Target, a macroglobulin domain-containing protein from a Marinimicrobia bacterium (possibly one domain of it): MSVFTLFSIFLLSSEPADTIEKLPVENFLETVRIIHHPEEIMFQGRVYDLELFVHFPEDSLESVSLFIRTDTTSRYQEIPMKLNRGRYSVRYDPAVFPGLLLQYFFVVRLKDYSIFATPINNNGVIQPVIHKLINPVEYYKKEF
Starting design, a 63-residue minibinder: DRDFAKYRVRLLPDDRVEIIAYVRSGDEPPEVFARTARADGRDPSDIIIAFILEELEAAERAQ

Computed backbone of the complex, before any changes:
Amino acid sequence: MSVFTLFSIFLLSSEPADTIEKLPVENFLETVRIIHHPEEIMFQGRVYDLELFVHFPEDSLESVSLFIRTDTTSRYQEIPMKLNRGRYSVRYDPAVFPGLLLQYFFVVRLKDYSIFATPINNNGVIQPVIHKLINPVEYYKKEF
Amino acid sequence: DRDFAKYRVRLLPDDRVEIIAYVRSGDEPPEVFARTARADGRDPSDIIIAFILEELEAAERAQ
Repeated sequence: MSVFTLFSIFLLSSEPADTIEKLPVENFLETVRIIHHPEEIMFQGRVYDLELFVHFPEDSLESVSLFIRTDTTSRYQEIPMKLNRGRYSVRYDPAVFPGLLLQYFFVVRLKDYSIFATPINNNGVIQPVIHKLINPVEYYKKEF
Repeated sequence: DRDFAKYRVRLLPDDRVEIIAYVRSGDEPPEVFARTARADGRDPSDIIIAFILEELEAAERAQ
């Protein structure tokens, strides 16, 4: 059961929000890009740069953040991302974020207080990237 | 393309806000949902972040 079902009644029974919903959501979404290419495999004990490509209209962007946790913590921590050569990035260092299970997602804040978040699943719900960090010794044993 | 979710807030009287989310279900057109929350002296974007984290925690408990 998802939270989405609990919200649907408000949209049908409240004030007509046509001007808000009529704003060119399609046009806005077509011009906005927020893209992350996750690693296929992440190994224990190694440093990775987590990158996000962000394209928004100029002067609309307030900040870009990574929300990250491991199995050693229960709460997400927000880490500001830095713009470097057209991509936002942040370093994942296992000495700073120890653990065997890594979960993260991205948040883009706009100056008008709207929020964009990624990744999402097919239902439009936030779906963090999940990595079980792989022991390289065990991984390479089967190749010998 | 459906590679993100969009959230907005609308201010309401009495220190409340309305969180508006654009959500798509499969190949259906995007749906707009809303939920009321108390501001409690928080910026609108922080209210949205709290909402997102609550949804993630709820989904985790459903596993």

Everything below, structures and outcomes alike, comes from computed interface predictions; nobody has measured these affinities.

### Candidate 1: valine 32 to glutamine, phenylalanine 51 to leucine

These two substitutions were made together on the starting design, the first running best. Predicted binding was reduced by a large margin, so the starting design stayed in place. Val32, on the binder's third strand, had only grazed the target's Glu21, while Phe51, on the helix, rested against the target's Phe7. The double variant gave no trustworthy placement on the target, so its new contacts can't be read. Losing an aromatic ring at 51 may have contributed, but the pair can't be separated.

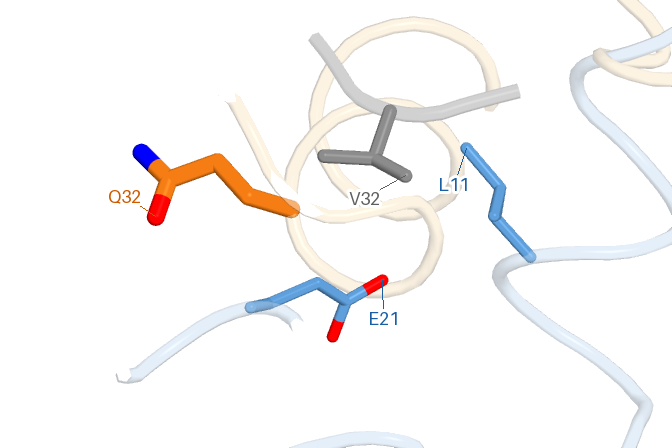
Valine 32 to glutamine, with the variant laid onto the earlier design's pose: old side chain gray, new one orange, the target's Leu11 and Glu21 blue. Each close-up shows one of several predicted models, with close polar atoms joined by dashes; a bond that most other predictions lack is treated as absent in the text.

### Candidate 2: valine 23 to proline, arginine 35 to valine

Again starting from the original design, this pair was computed to be strongly unfavorable and was dropped. Val23, on the second strand, had sat against the target's Gly124, and Arg35, on the third, against its Phe7. Neither replacement kept a lasting contact, and the binder settled differently, with Val9 now touching the target's Tyr113. Proline has no backbone NH to donate, so it often disturbs strands; that is a plausible cause, though not one this pair can prove.

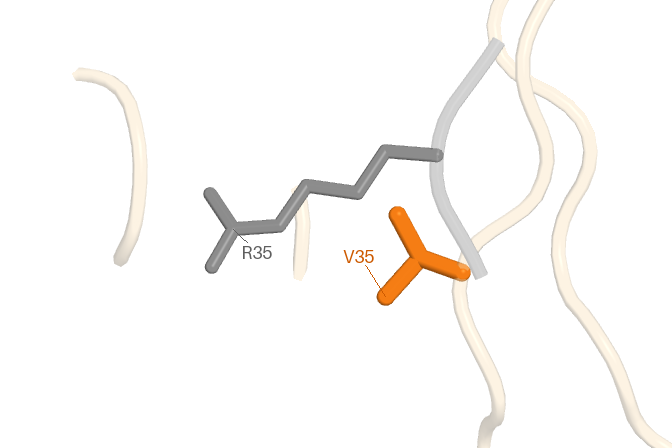
Arginine 35 to valine, with the old binder laid onto the new pose; no target residue is close enough to be drawn.

### Candidate 3: tyrosine 7 to isoleucine, leucine 56 to methionine

The calculation strongly disfavored this pair, and the starting design remained the running best. Tyr7, on the first strand, had paired backbone to backbone with the target's Ile115 and laid its side chain on the same residue. Leu56, on the helix, had filled a greasy patch made by the target's Tyr76, Phe105, Ile126 and Pro128. No reliable placement came back for the variant. Both new side chains are still nonpolar, so loss of greasiness doesn't explain the drop, and the contacts offer no better answer.

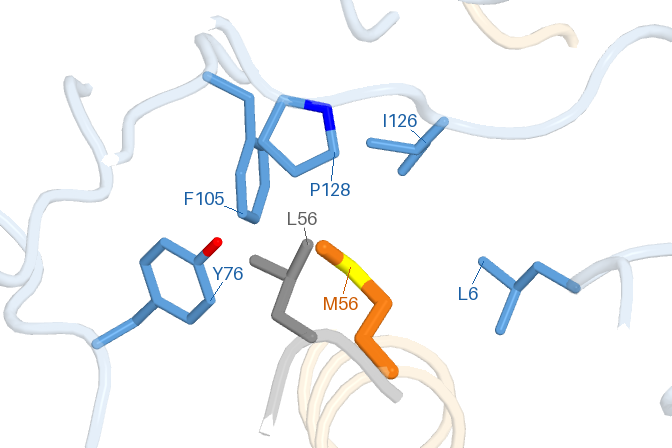
Leucine 56 to methionine, near the target's Leu6, Tyr76, Phe105, Ile126 and Pro128.

### Candidate 4: lysine 6 to proline, glycine 26 to leucine

This pair, too, was predicted to be severely harmful and was not carried forward. Lys6 sits on the first strand, where its side chain had lain along the target's Phe28 and Phe116. Gly26, in a loop, had no lasting contact with the target. Once more the binder could not be placed with any confidence. Proline in the strand that pairs with the target is a reasonable suspect, but leucine at 26 came along with it and can't be cleared.

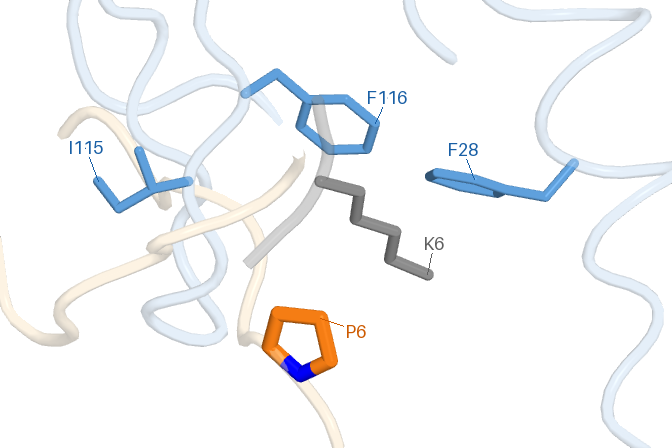
Lysine 6 to proline, with the variant laid onto the earlier design's pose, near the target's Phe28, Ile115 and Phe116.

### Candidate 5: phenylalanine 4 to leucine, phenylalanine 51 to arginine

Predicted binding was essentially unchanged, so the starting design was kept. On the first strand, Leu4 held the old Phe4 contacts with the target's Val32, Ile34 and Phe116 and added Thr118. On the helix, Arg51 gave up Phe51's contact with the target's Phe7 and merely grazed Leu12. The binder also shifted, gaining a backbone pairing between Val9 and the target's Tyr113 while Val23 left Gly124. Leucine is still nonpolar, which probably helped position 4 keep its place.

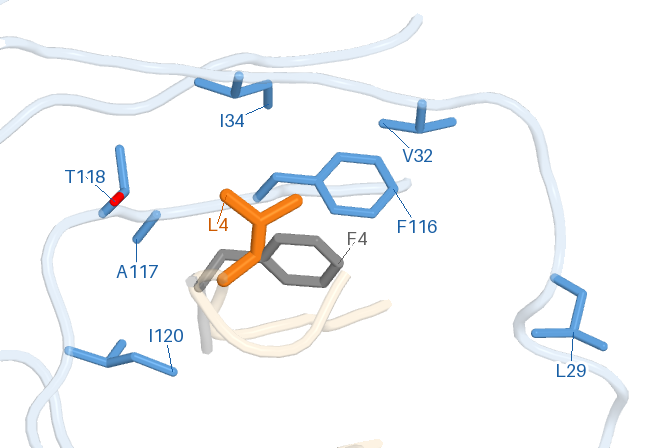
Phenylalanine 4 to leucine, near the target's Leu29, Val32, Ile34, Phe116, Ala117, Thr118 and Ile120.

### Candidate 6: alanine 5 to isoleucine

This single substitution improved predicted binding and became the new running best. Position 5 is on the first strand, and its backbone hydrogen bonds with the target's Ala117 in both versions. What changed was the side chain: alanine had none of the side-chain contacts that isoleucine made with the target's Ala117, Ile120 and Ile126. Ser25 also reached Asn123. The likely reason is simple: a larger nonpolar side chain covers more of a nonpolar patch, and here the backbone pairing survived.

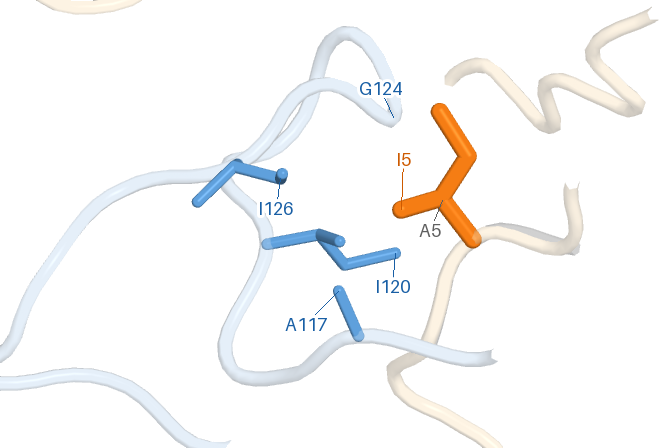
Alanine 5 to isoleucine, near the target's Ala117, Ile120, Gly124 and Ile126.

### Candidate 7: valine 32 to arginine

Made on the isoleucine 5 design, this substitution left predicted binding about where it was, and the running best stood. Val32 had only skimmed the target's Glu21; Arg32 paired with Glu21 through the backbone and laid its side chain on Leu23. Elsewhere there was a trade. Asp3 reached Ile120, and both Phe4 and Pro30 reached Leu29, while Phe4 left Phe28, Tyr7 left Ile115 and Ser25 left Asn123. Those losses may have offset the new contacts.

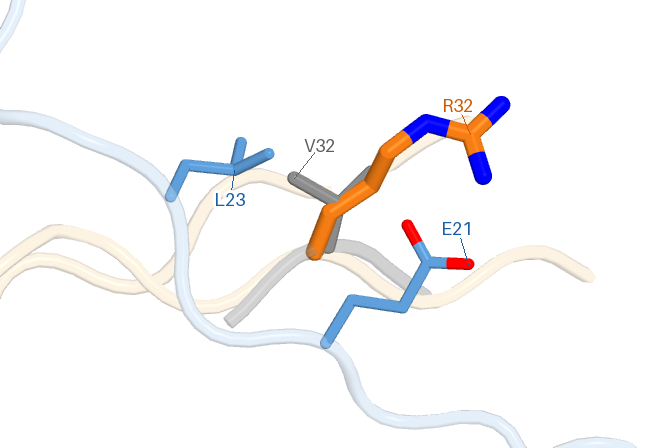
Valine 32 to arginine, with the old binder laid onto the new pose, near the target's Glu21 and Leu23.

### Candidate 8: phenylalanine 4 to tyrosine, glutamate 18 to glutamine

The calculation saw no real difference here, and the isoleucine 5 design stayed on top. Tyr4 kept the contacts with the target's Val32, Ile34 and Phe116 but lost the one with Phe28. Position 18, on the second strand, had no lasting contact with the target before or after. Tyrosine is still aromatic, which fits its keeping most of the Phe4 contacts.

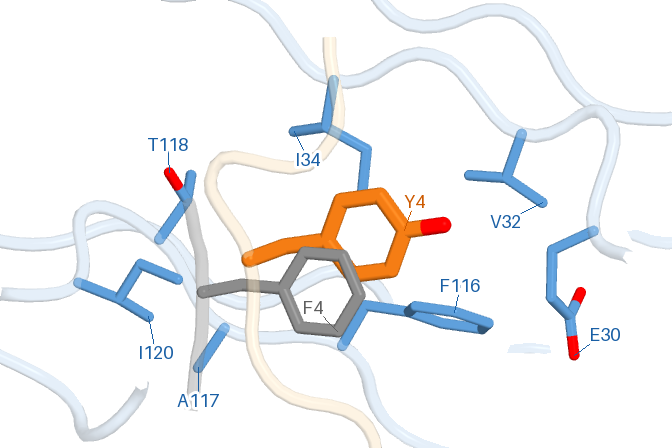
Phenylalanine 4 to tyrosine, near the target's Glu30, Val32, Ile34, Phe116, Ala117, Thr118 and Ile120.

### Candidate 9: phenylalanine 4 to tyrosine, proline 44 to tryptophan

Predicted binding was again unchanged, and the running best held. Tyr4 behaved as in the previous candidate. Trp44, at the start of the helix, kept Pro44's contact with the target's Tyr113 and spread onto Ser114 and Ile115. Arg8, Val9 and Glu31 picked up polar contacts with Asp112, Tyr113 and Lys22 respectively. Against that, Lys6 left Phe28, and both Tyr7 and Ser45 left Ile115. The large ring may simply have taken over space at Ile115 that its neighbors had used.

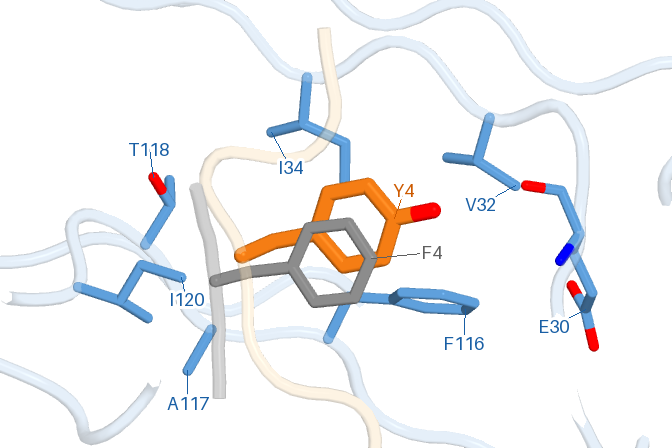
Phenylalanine 4 to tyrosine in the variant that also carries tryptophan 44, near the target's Glu30, Val32, Ile34, Phe116, Ala117, Thr118 and Ile120.

### Candidate 10: arginine 35 to valine

Tried alone on the isoleucine 5 design, this substitution was predicted to be harmless but no gain, so it was not adopted. In this running best, Arg35 had no lasting contact with the target, and Val35 found none either. The binder moved somewhat: Asp3 met Ile120, while Tyr7 and Ser45 left Ile115 and Ser25 left Asn123. A side chain that touches nothing has little to lose. The result also shifts suspicion for candidate 2 toward proline 23, though that pair was tested on a different background.

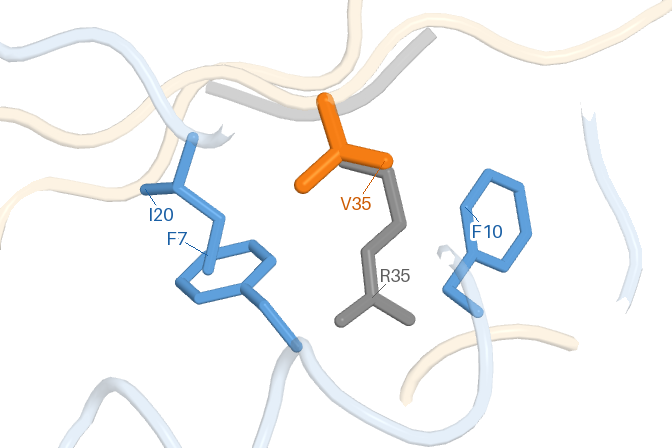
Arginine 35 to valine, with the old binder laid onto the new pose, near the target's Phe7, Phe10 and Ile20.

### Candidate 11: tyrosine 7 to valine

No meaningful change in affinity is expected from this one, and the running best remained. Val7 kept the backbone pairing with the target's Ile115 but lost the side-chain contacts with Ile115 and Ile126. Asp3 gained Ile120, and Arg24 hydrogen bonded to the backbone of Leu29, though it also came near Arg33, a like charge. Phe4 and Lys6 both left Phe28. The preserved backbone pairing may be why the smaller side chain was tolerated.

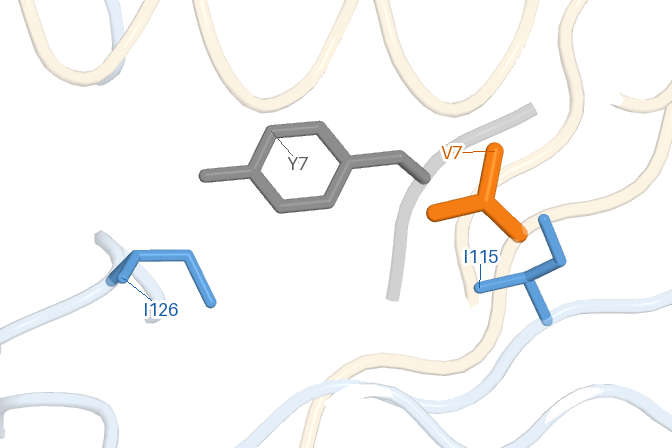
Tyrosine 7 to valine, near the target's Ile115 and Ile126.

### Candidate 12: lysine 6 to leucine, arginine 24 to phenylalanine

Predicted binding improved, and this pair, added to isoleucine 5, became the new running best. On the first strand, Leu6 kept Lys6's contact with the target's Phe116 but not the one with Phe28. On the second, Arg24 had touched Leu29 and paired by backbone with Gly124; Phe24 lay on Leu23 instead. Around them, Ile5 reached Val125, Tyr22 reached Leu23 and Asp3 reached Ile120, while Tyr7 let go of Ile115. Swapping two charged side chains for nonpolar ones plausibly suits these greasy neighbors, but the gain can't be divided between them.

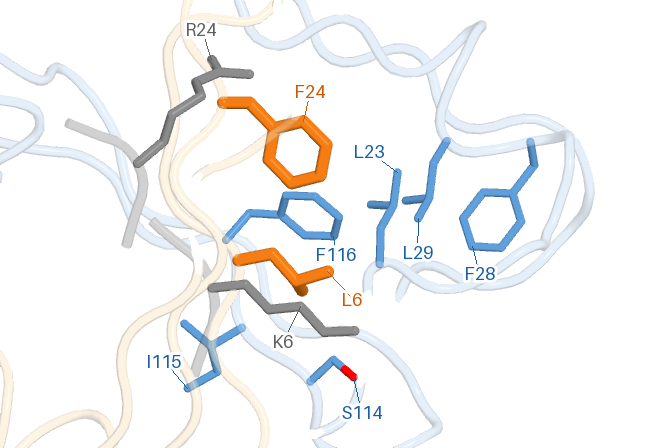
Lysine 6 to leucine and arginine 24 to phenylalanine, near the target's Leu23, Phe28, Leu29, Ser114, Ile115 and Phe116.

### Candidate 13: arginine 16 to threonine, leucine 56 to tryptophan

This pair is expected to reduce affinity, so the running best was unchanged. Position 16, on the second strand, had no lasting contact in either version. On the helix, Leu56 had touched the target's Phe105, Ile126 and Pro128; Trp56 kept only Pro128 and turned to Arg69 and Tyr76. Tryptophan is probably too bulky to sit where leucine did, although the paired substitution leaves some doubt.

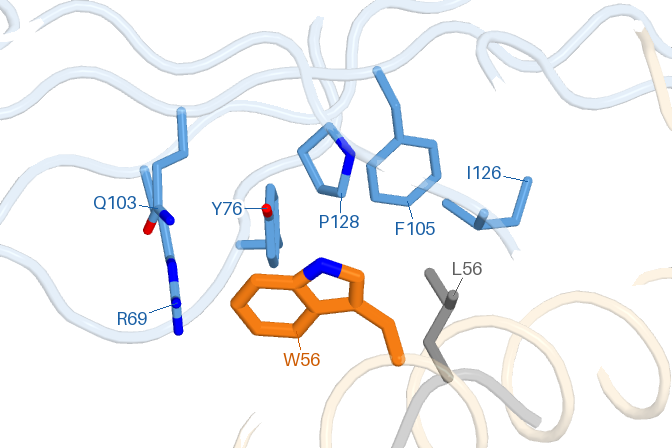
Leucine 56 to tryptophan, near the target's Arg69, Tyr76, Gln103, Phe105, Ile126 and Pro128.

### Candidate 14: phenylalanine 4 to isoleucine, valine 32 to arginine

The prediction came out level, and the running best stayed. Ile4 held on to the target's Ile34 and Phe116, swapping Val32 for Thr118. Arg32 made no lasting contact this time, where Val32 had only brushed Ile20. Arg8 gained a hydrogen bond to the backbone of Leu23, while Ile5 left Ile126 and Tyr22 left Leu23. Isoleucine, still nonpolar, seems able to occupy much of the same patch as phenylalanine.

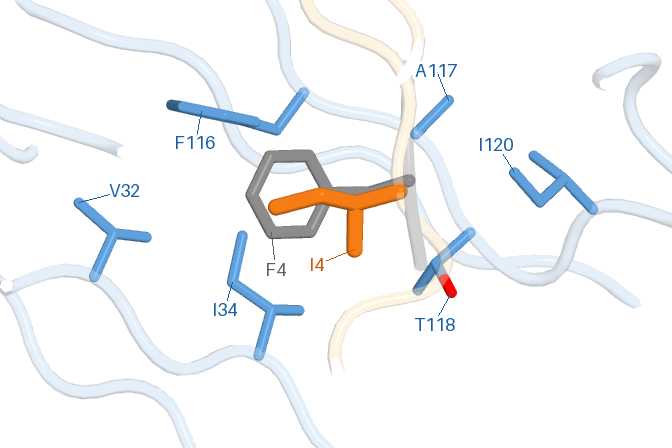
Phenylalanine 4 to isoleucine, near the target's Val32, Ile34, Phe116, Ala117, Thr118 and Ile120.

### Candidate 15: aspartate 3 to leucine, isoleucine 52 to leucine

Predicted binding was reduced, and the pair was rejected. In the loop before the first strand, Leu3 kept the backbone hydrogen bond to the target's Thr118 but lost contact with Ile120. On the helix, Leu52 still touched Phe105, as Ile52 had. The damage showed up nearby: Ile5 left Val125 and Ile126, and Leu53 left Tyr76. Isoleucine and leucine differ in shape rather than polarity, so a packing problem is possible, but the pair alone doesn't settle it.

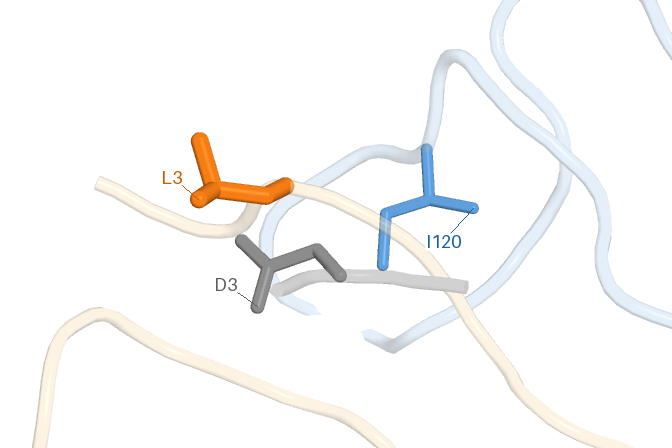
Aspartate 3 to leucine in the variant that also carries leucine 52, near the target's Ile120.

### Candidate 16: aspartate 3 to leucine

On its own, this substitution left predicted binding unchanged, and the running best was kept. Leu3 retained both the backbone hydrogen bond to the target's Thr118 and the contact with Ile120, and Tyr22 reached Val25 after a small shift. Since leucine 3 alone was harmless by this prediction, the drop in candidate 15 points to leucine 52, or to the two acting together.

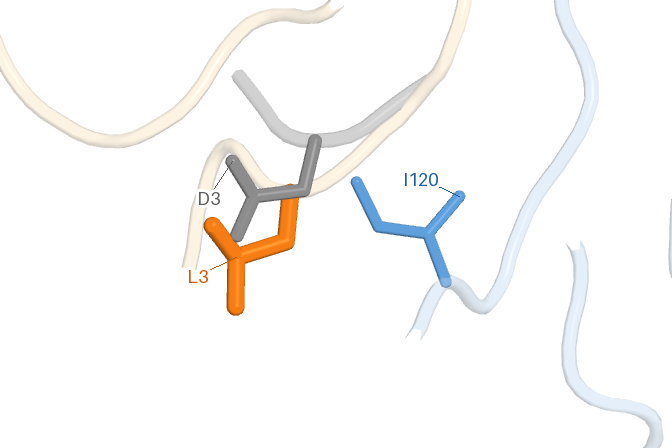
Aspartate 3 to leucine alone, near the target's Ile120.

### Candidate 17: arginine 35 to valine

Retested on the newer running best, this substitution was once more computed to be neutral and was not carried forward. Arg35 had just brushed the target's Phe10, and Val35 made no lasting contact. So little was touching the target here that there was little to gain or lose.

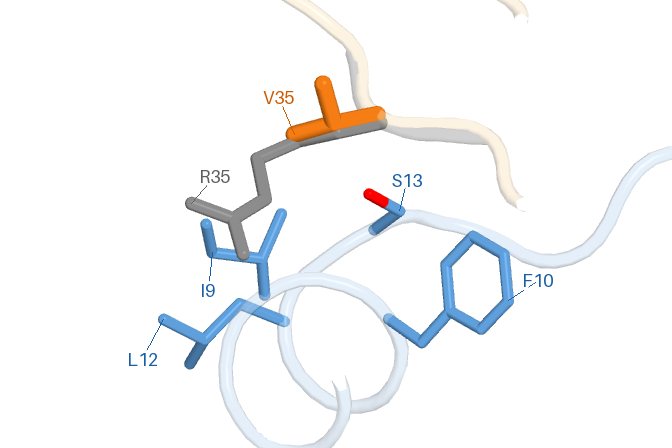
Arginine 35 to valine, near the target's Ile9, Phe10, Leu12 and Ser13.

### Candidate 18: threonine 36 to tyrosine

The calculation neither favored nor disfavored this substitution, and the running best stood. Thr36, on the third strand, had no lasting contact, and Tyr36 only skimmed the target's Phe10. A larger aromatic side chain probably adds little when it meets so little of the target.

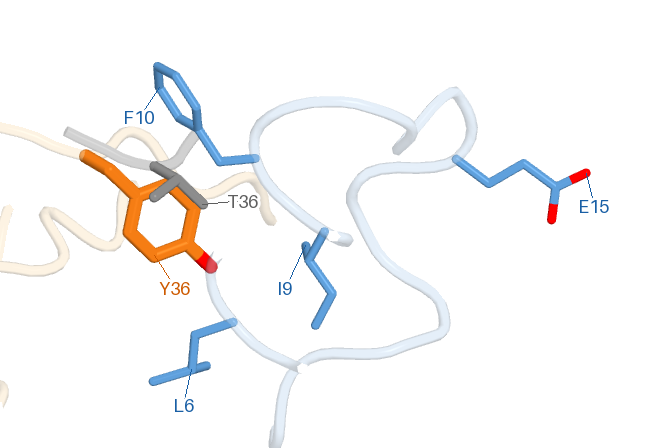
Threonine 36 to tyrosine, near the target's Leu6, Ile9, Phe10 and Glu15.

### Where the design ended up

The overall best is candidate 12, which carries isoleucine 5, leucine 6 and phenylalanine 24. Its predicted binding is far better than the starting design's, with a confidently modelled interface.

Final design: DRDFILYRVRLLPDDRVEIIAYVFSGDEPPEVFARTARADGRDPSDIIIAFILEELEAAERAQ

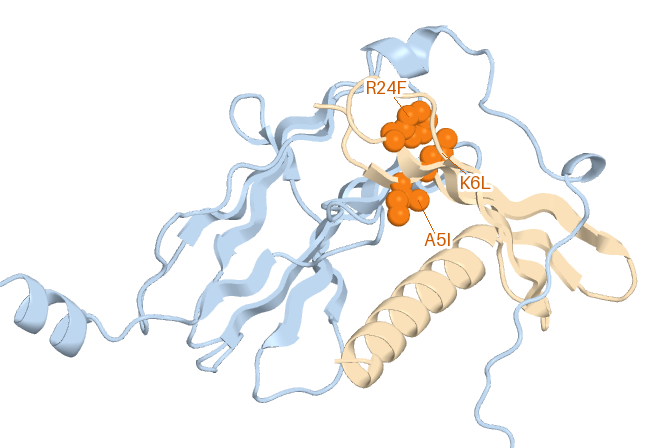
The whole final complex, target pale blue and binder pale orange, with the side chains that differ from the start as orange spheres.

### What this target wants from a binder

The predictions favor a first strand that pairs by backbone with the target's Ala117 and Ile115 while presenting nonpolar side chains. Position 5 has the clearest lesson: isoleucine beat alanine on its own. Position 4 accepted phenylalanine, tyrosine, leucine or isoleucine, so a sizeable, mostly nonpolar side chain seems to be enough. Position 7 tolerated valine, and position 3 tolerated leucine. Leucine 6 and phenylalanine 24 are favored as a pair, with their shares unknown.

The helix supplies the other half, with Ile49, Ile52, Leu53 and Leu56 covering the target's Phe67, Tyr76, Phe105, Val107 and Ile126. Keeping leucine at 56 is the safer choice, since methionine and tryptophan each appeared in a losing pair, and isoleucine looks preferable to leucine at 52. Glu60 faces the target's Arg69 with opposite charge, a sensible feature to keep, though it was never tested.

Avoid proline at 6 and 23: both came in pairs with large predicted losses, so the warning is strong but not isolated. Expect little from positions 35 and 36, where single substitutions changed nothing. Arginine at 32 was also neutral, and the poor result with glutamine there came alongside leucine 51, so that loss can't be pinned on either position.